# Mutational analysis of a nanobody designed against a Devosia DUF6894 protein

The starting design is a 124-residue nanobody modeled against a DUF6894 domain-containing protein from Devosia. Its CDR3 runs alongside a target strand, while its CDR2 reaches across the target's sheet toward a neighboring helix.

Target sequence: MPTYYFNVRQVNGTTTNETYAAEFADDEAARQEAGVAIAEMGRDTASLVGAMEFEVVVTTMNGHEIARRWARFVADDYR

Starting design: QVQLVESGGGLVQAGGSLKVSCAASGRAVSDLITAWFRQAPGKEREFVSGIGRFGFKKYADSVKGRFTISRDNTKNTVSLQMDSLKPEDTAVYYCAATLDRSIDFAKLGDYDYWGQGTQVTVSS

Folding the sequences together gives this model.
Amino acid sequence: MPTYYFNVRQVNGTTTNETYAAEFADDEAARQEAGVAIAEMGRDTASLVGAMEFEVVVTTMNGHEIARRWARFVADDYR
Amino acid sequence: QVQLVESGGGLVQAGGSLKVSCAASGRAVSDLITAWFRQAPGKEREFVSGIGRFGFKKYADSVKGRFTISRDNTKNTVSLQMDSLKPEDTAVYYCAATLDRSIDFAKLGDYDYWGQGTQVTVSS
Repeated sequence: MPTYYFNVRQVNGTTTNETYAAEFADDEAARQEAGVAIAEMGRDTASLVGAMEFEVVVTTMNGHEIARRWARFVADDYR
Repeated sequence: QVQLVESGGGLVQAGGSLKVSCAASGRAVSDLITAWFRQAPGKEREFVSGIGRFGFKKYADSVKGRFTISRDNTKNTVSLQMDSLKPEDTAVYYCAATLDRSIDFAKLGDYDYWGQGTQVTVSS
């Protein structure tokens, strides 16, 4: 199974990132995982007020970018 | 210094469910990349599931759709809900973690901290 690299970024005032190597059957499986990951990260975020954004970039072993998923979550409270 | 303690193992019939948990001390689980590995008798320790600091999750193909990894920042735990258990899932389950920002999920050497394991036995 080919190896893919997932660069996962979180932005909430500052930008931090992590990189994961993982094996998937093919490019489509890796793309689908990126979509699931961005959705789950948003769902798992405990946000009171403000903005948070996540980005997942998937590259192959050859450095080719095959997917980019981006989501921004905003919660505003009004009085 | 990070310490990891697994709990929740036991005996369950095939088709049943079990939840194992990994309690961390010394650091918040939100600062860790955490994974579950398992080792059956006579086999090498193998990757089961992992979760990154931002909630990125990975599952081994053999457990995908049956197991769910989750993190509870309030209890400082990472848990693995195991459904539709098979006799082949019988193993000692180990929690592993690292403070590193770049890892291969399945690579044992990328994890710096290990628990002592909890036995899961699935009877036919």

Residues are numbered sequentially along each chain, without an antibody numbering scheme. In CDR3, binder Arg101, Ile103 and Phe105 hydrogen-bond through their backbone to the strand carrying target Thr19 and Ala21. Binder Ile33, Phe56, Ile103 and Phe105 gather around target Tyr20. Salt bridges join binder Arg53 to target Glu18 and the binder's framework Lys64 to target Glu33.

All structures and effects on binding described here are computed, and none has been tested experimentally. Each mutant is made from the best design so far and compared with it.

## K57R

Binding to the target under K57R is predicted to be preserved. In CDR2, binder Lys57 lies near the similarly charged target Arg43. Arginine adds contact with target Glu40 and a salt bridge to target Asp44, but remains close to Arg43, whose repulsion may offset the gain. The starting design is retained.

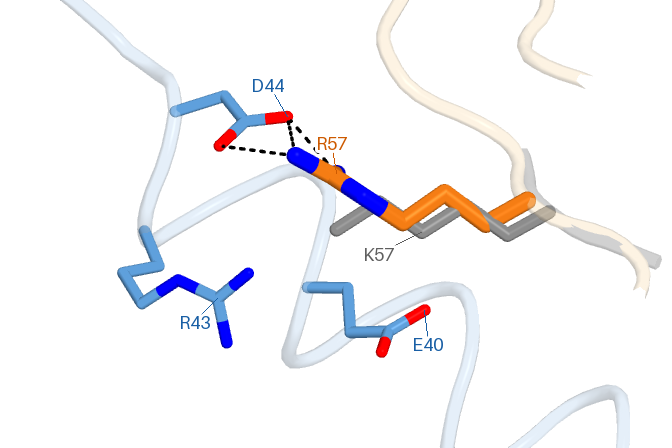
K57R beside target Glu40, Arg43 and Asp44, with the old side chain in gray, the new one in orange and target residues in blue. In every panel, a dashed line is a polar contact in that particular model; the text follows the consensus of the predictions, so the two can differ.

## F54A

Should F54A be adopted, the target is expected to be held more tightly. Binder Phe54, in CDR2, rests against target Val8, Gln10, Thr16, Asn17 and Glu18, whereas alanine reaches only Gln10. The rigid ring may crowd this largely polar patch or shield it from water at a cost that its contacts do not repay. F54A is carried forward.

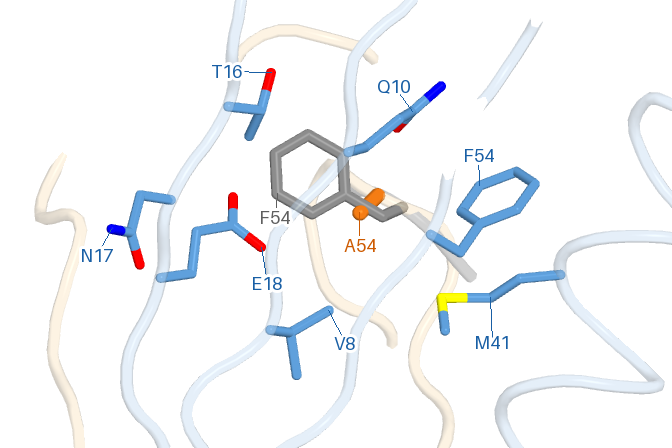
F54A in the binder, shown with target residues including Val8, Gln10, Thr16, Asn17 and Glu18.

## R53W

Following R53W, the modeled complex shows impaired binding. Binder Arg53, in CDR2, lies against target Glu18, forming both a salt bridge and a backbone hydrogen bond with it. Tryptophan loses the salt bridge but adds contact with target Thr16 and a backbone hydrogen bond to target Tyr20, while binder Ala54 gains one to Glu18. These additions apparently cannot replace the charge pair, and Arg53 stays.

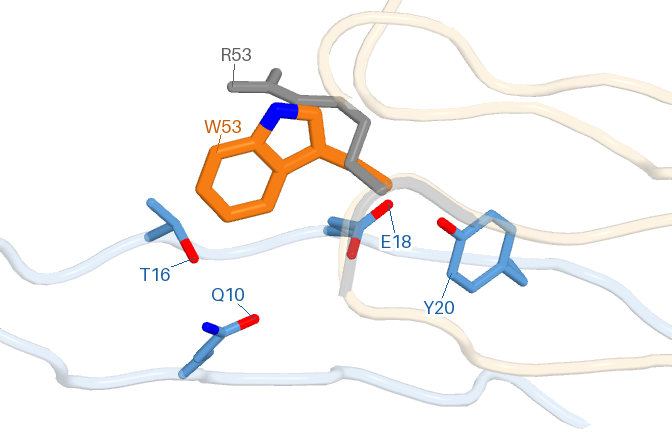
R53W with target Gln10, Thr16, Glu18 and Tyr20.

## F105K

After F105K, the binder is predicted to hold the target far more loosely than the best design so far does. The ring of binder Phe105, in CDR3, leans on target Tyr20. The lysine mutant cannot be placed reliably, so its contacts are unknown, but a flexible, charged side chain is probably a poor substitute in an aromatic contact. The mutation is dropped.

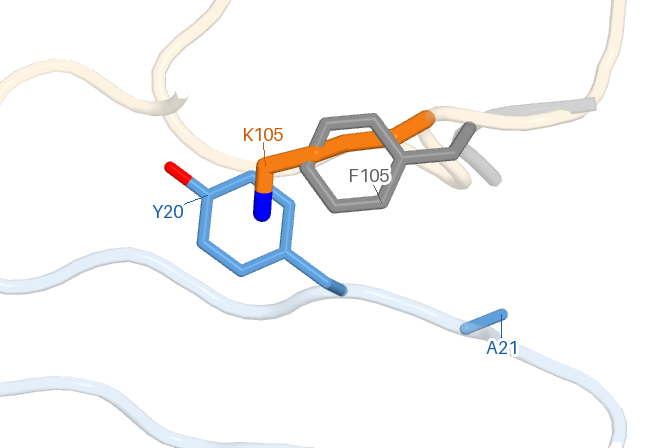
F105K superimposed on the earlier design's pose, with target Tyr20 and Ala21.

## K57R revisited

Predicted binding under K57R, now combined with F54A, is preserved. In this background binder Lys57 already forms a salt bridge with target Asp44. Arginine keeps that bridge and the proximity to target Arg43, adding only contact with target Glu40. The two basic residues appear interchangeable, and lysine remains.

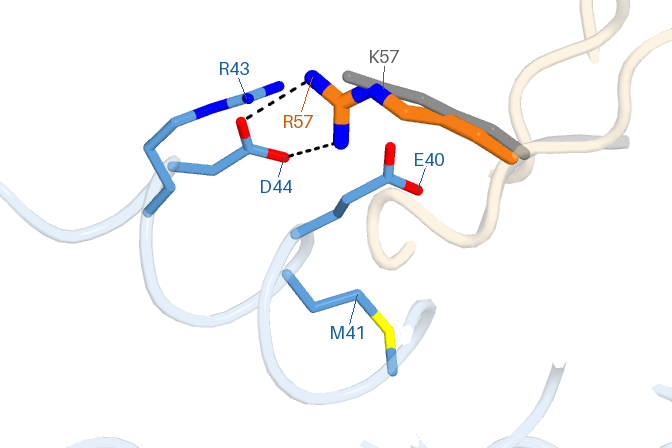
K57R with target Glu40, Met41, Arg43 and Asp44.

## R101L

Should R101L be adopted, the target is expected to be held about equally tightly. Binder Arg101, in CDR3, pairs with target Thr19 through a hydrogen bond between their backbones, and leucine does the same. That bond needs no side-chain atoms, which probably explains the tolerance. Arg101 is retained.

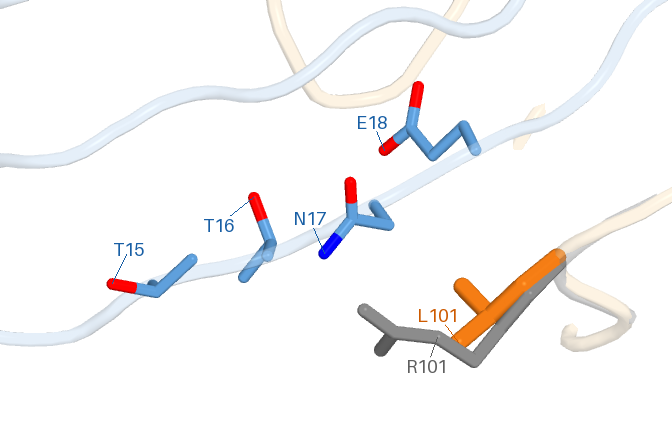
R101L with target Thr15, Thr16, Asn17 and Glu18.

## A54L

Following A54L, the complex shows essentially unchanged computed binding. Where binder Ala54 meets only target Gln10, leucine spreads across target Val8, Arg9, Gln10, Thr16 and Asn17. The site evidently has room for more than a methyl group, so the earlier cost of phenylalanine may lie in the bulk or shape of its ring. The wider contact brings no clear benefit, and Ala54 stays.

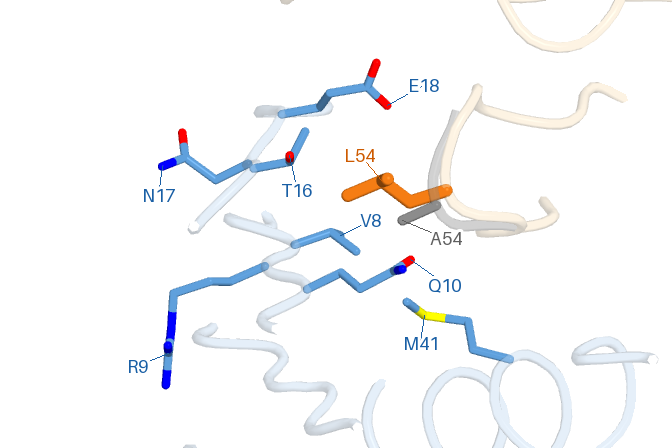
A54L with target residues including Val8, Arg9, Gln10, Thr16 and Asn17.

## D104W

After D104W, the binder's predicted hold on the target is far looser than that of the best design so far. Binder Asp104 sits against target Ala21, within the stretch of CDR3 that follows the target strand. Modeling yields no dependable arrangement for the mutant. The large indole may disturb the strand pairing, or the loop may need aspartate to keep its shape. Asp104 is kept.

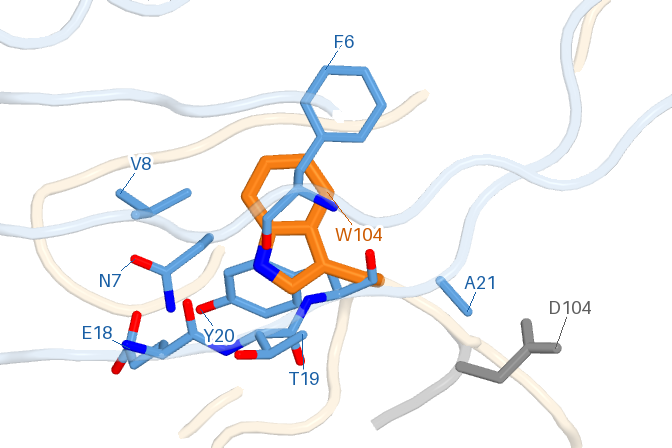
D104W superimposed on the earlier design's pose, with target Phe6 to Val8 and Glu18 to Ala21.

## F56P

Binding under F56P is predicted to be severely impaired. Binder Phe56, in CDR2, nestles among target Phe6, Val8, Tyr20 and Ala37, a hydrophobic site between sheet and helix. How the proline mutant sits is uncertain. Proline both removes the aromatic ring and constrains the backbone, and either change could be responsible. Phe56 remains.

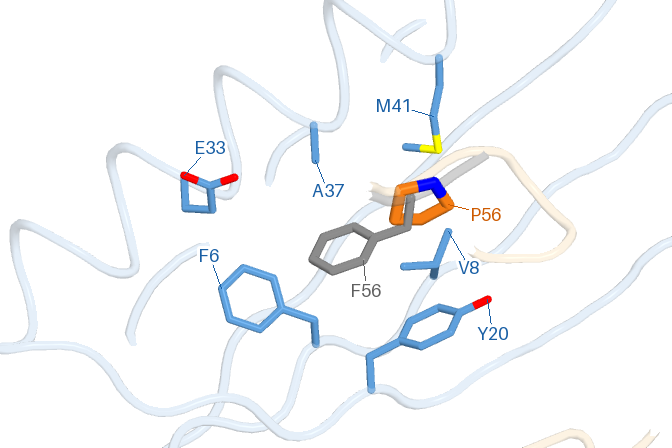
F56P with target Phe6, Val8, Tyr20, Glu33, Ala37 and Met41.

## F105W

Should F105W be adopted, the target is predicted to be held far more tightly. Like phenylalanine, binder Trp105 lies against target Tyr20. It also restores the main-chain hydrogen bond with target Ala21, present in the starting model but absent after F54A. The broader indole may cover Tyr20 better and seat the loop more firmly. F105W is carried forward alongside F54A.

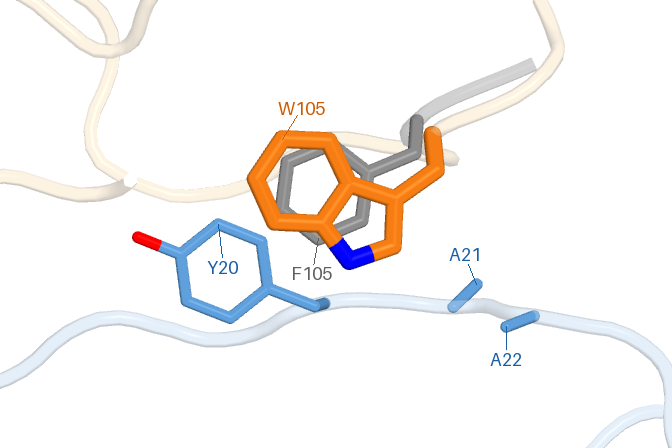
F105W with target Tyr20, Ala21 and Ala22.

## W105Y

Following W105Y, the modeled complex shows greatly impaired binding. Binder Tyr105 keeps both the contact with target Tyr20 and the main-chain bond with target Ala21, so the contacts do not explain the loss. Since phenylalanine also falls well short of tryptophan, the advantage probably comes from the size or shape of the indole more than from that bond. Trp105 stays.

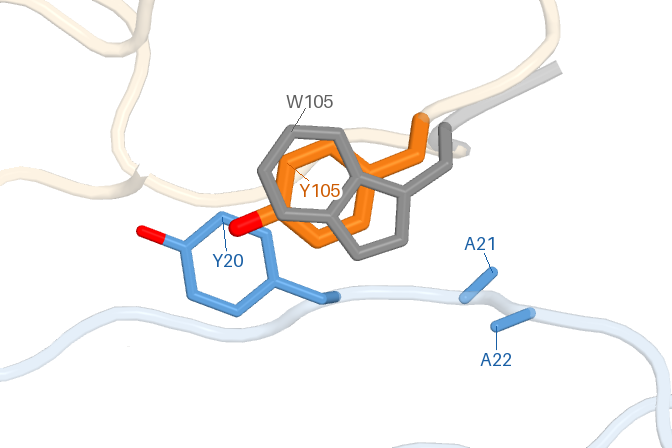
W105Y with target Tyr20, Ala21 and Ala22.

## G52K

After G52K, the binder is expected to grip the target far more loosely than the best design so far does. Binder Gly52, in CDR2, only grazes target Glu18 and Tyr20, and the mutant has no well-defined placement. Although lysine could in principle pair with Glu18, there may be too little space for a side chain here. Glycine is retained.

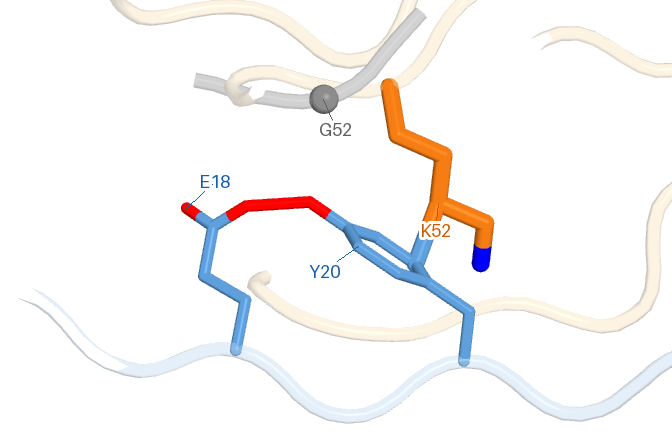
G52K with target Glu18 and Tyr20.

## Y59F

Computed binding under Y59F is preserved. Binder Tyr59, in CDR2, makes only glancing contact with target Glu40, and phenylalanine makes no persistent contact with the target. The hydroxyl group seems to contribute little at this edge of the interface. The mutation is not adopted.

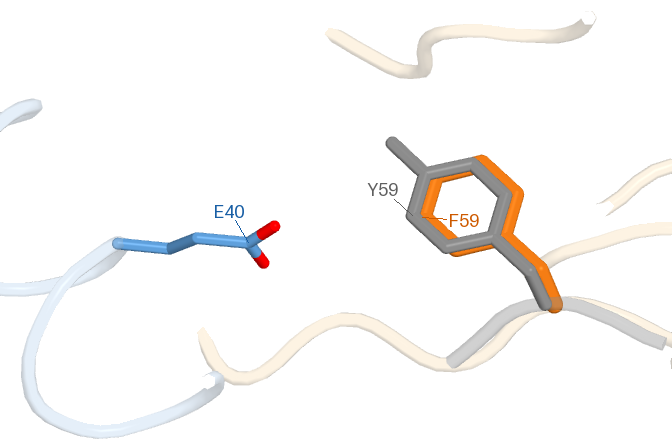
Y59F with target Glu40.

## S102A

Should S102A be adopted, the target is predicted to be held about as tightly as before. Binder Ser102, in CDR3, just brushes target Thr19, as does alanine. Its neighbors in the loop supply the hydrogen bonds to the target strand, and its own hydroxyl appears dispensable. Ser102 is left in place.

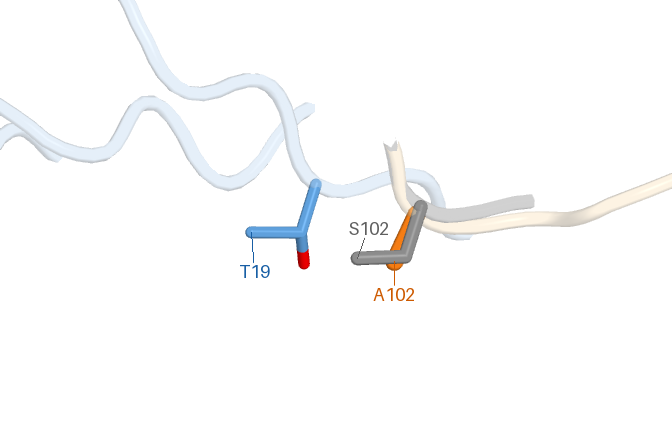
S102A with target Thr19.

## K58H

Following K58H, the complex shows improved predicted binding. In the best design so far, binder Lys58 of CDR2 rests on target Phe24. Histidine contacts both target Ala22 and Phe24 and forms a hydrogen bond to target Glu33. Its flat ring with polar nitrogens plausibly suits a site where nonpolar surface adjoins a carboxylate. K58H joins F54A and F105W.

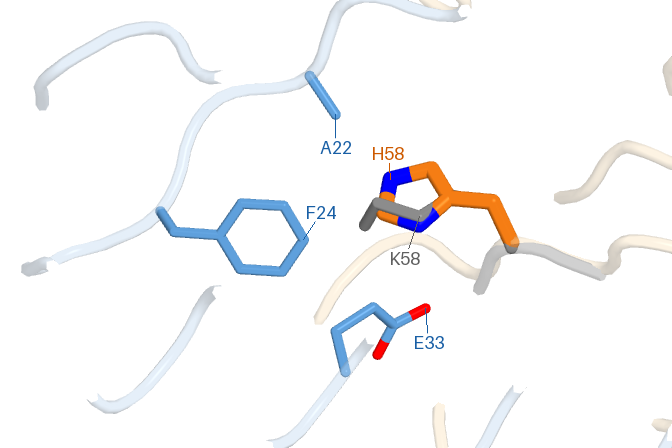
K58H with target Ala22, Phe24 and Glu33.

## Y59F revisited

After Y59F, now next to His58, the binder is predicted to hold the target about as tightly as the best design so far does. Neither tyrosine nor phenylalanine at binder position 59 keeps a steady contact with the target in this background, consistent with a peripheral role. Tyr59 remains.

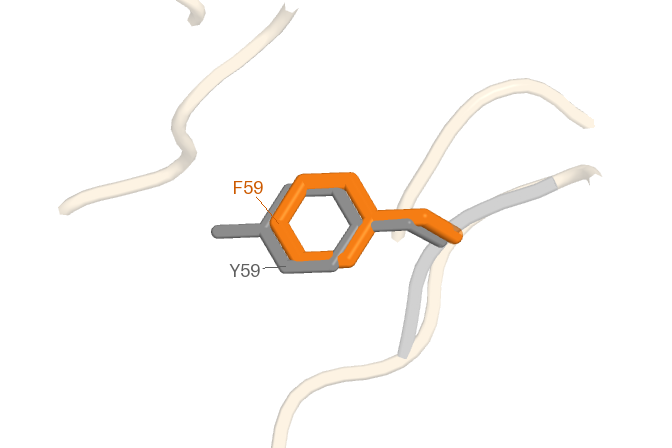
Y59F in the binder, with no target residue near enough to be drawn.

## G52S

Binding under G52S is predicted to be impaired. In place of glycine's faint contacts, binder Ser52 hydrogen-bonds to target Glu18 and presses against target Tyr20. However, binder Phe56 loses a contact it had with target Met41. Together with G52K, this suggests that even a small side chain here shifts CDR2 from its preferred seat. Gly52 is kept.

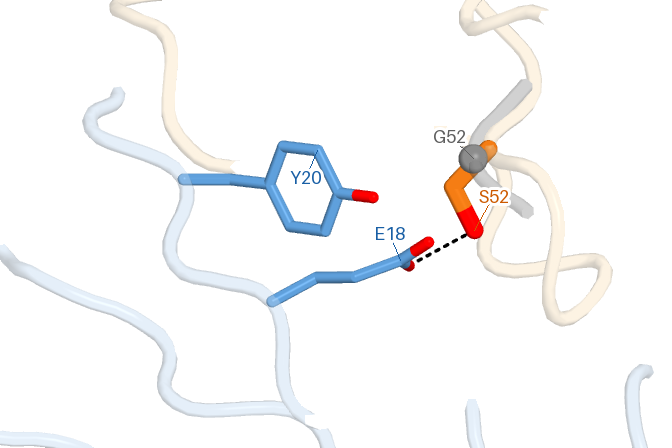
G52S with target Glu18 and Tyr20.

## H58N

Should H58N be adopted, the target is expected to be held more weakly. Binder Asn58 only skims target Ala22, Phe24 and Glu33, losing histidine's close packing and its hydrogen bond. Asparagine can also donate hydrogen bonds, so the reach and ring surface of histidine probably matter as well as its polarity. His58 stays.

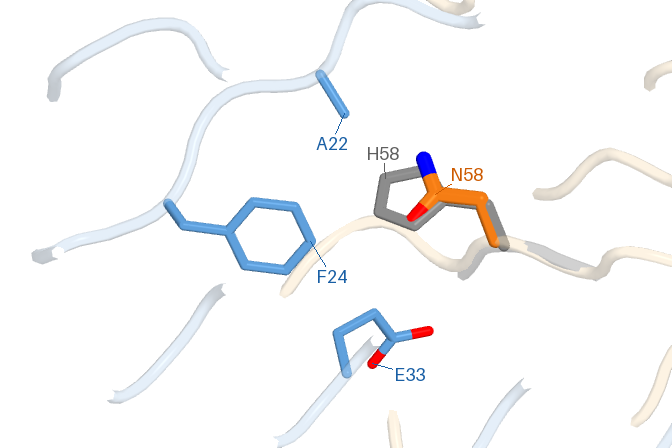
H58N with target Ala22, Phe24 and Glu33.

## I33H

Following I33H, the modeled complex shows impaired binding. Binder Ile33, in CDR1, lies against target Tyr20. Histidine keeps that contact, adds a hydrogen bond to Tyr20 and reaches target Glu18, but binder Arg53 loses its packing and backbone hydrogen bond with Glu18. Histidine thus appears to gain its contacts at the expense of a more useful neighbor. Ile33 is retained.

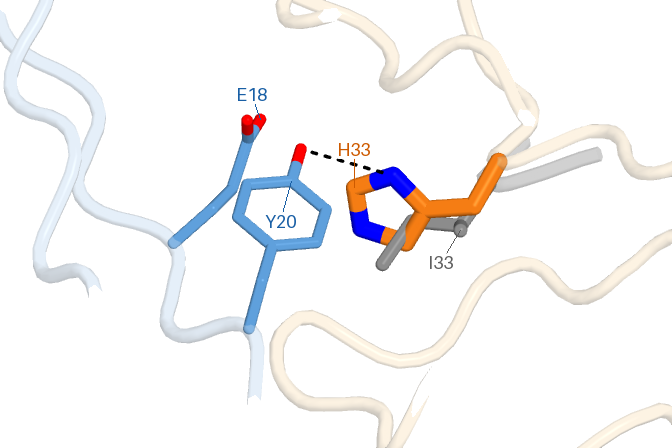
I33H with target Glu18 and Tyr20.

## The resulting design and the target's preferences

The best design overall is F54A/K58H/F105W. It has a confidently modeled interface and is predicted to bind far more tightly than the starting design.

Final design: QVQLVESGGGLVQAGGSLKVSCAASGRAVSDLITAWFRQAPGKEREFVSGIGRAGFKHYADSVKGRFTISRDNTKNTVSLQMDSLKPEDTAVYYCAATLDRSIDWAKLGDYDYWGQGTQVTVSS

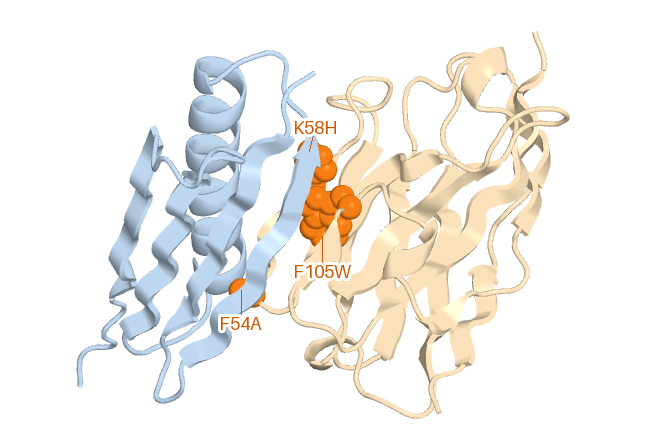
The whole final complex, with the target in pale blue, the binder in pale orange and the side chains changed by F54A/K58H/F105W as orange spheres.

The predictions favor a binder that pairs its CDR3 backbone with target Thr19 and Ala21 and surrounds target Tyr20 with hydrophobic side chains, here Ile33, Phe56, Ile103 and Trp105. At binder position 105, tryptophan is strongly preferred to phenylalanine, tyrosine or lysine. Binder Phe56 fills the site lined by target Phe6, Val8, Tyr20, Ala37 and Met41, although proline is the only alternative examined.

Around this core, the models favor arginine at binder position 53 to pair with target Glu18, and histidine at binder position 58 to lie on target Ala22 and Phe24 while bonding to Glu33. Binder position 52 does best as glycine, and position 54 does better with alanine or leucine than with phenylalanine. Binder positions 57, 59, 101 and 102 accept the substitutions examined with little predicted effect.

In the binder, the predictions argue most strongly against lysine at 52, proline at 56, tryptophan at 104 and replacing Trp105. They also discourage adding contacts for their own sake near target Glu18 and Tyr20: R53W, G52S and I33H each gain hydrogen bonding there, yet each gives up an existing interaction and is predicted to bind more weakly.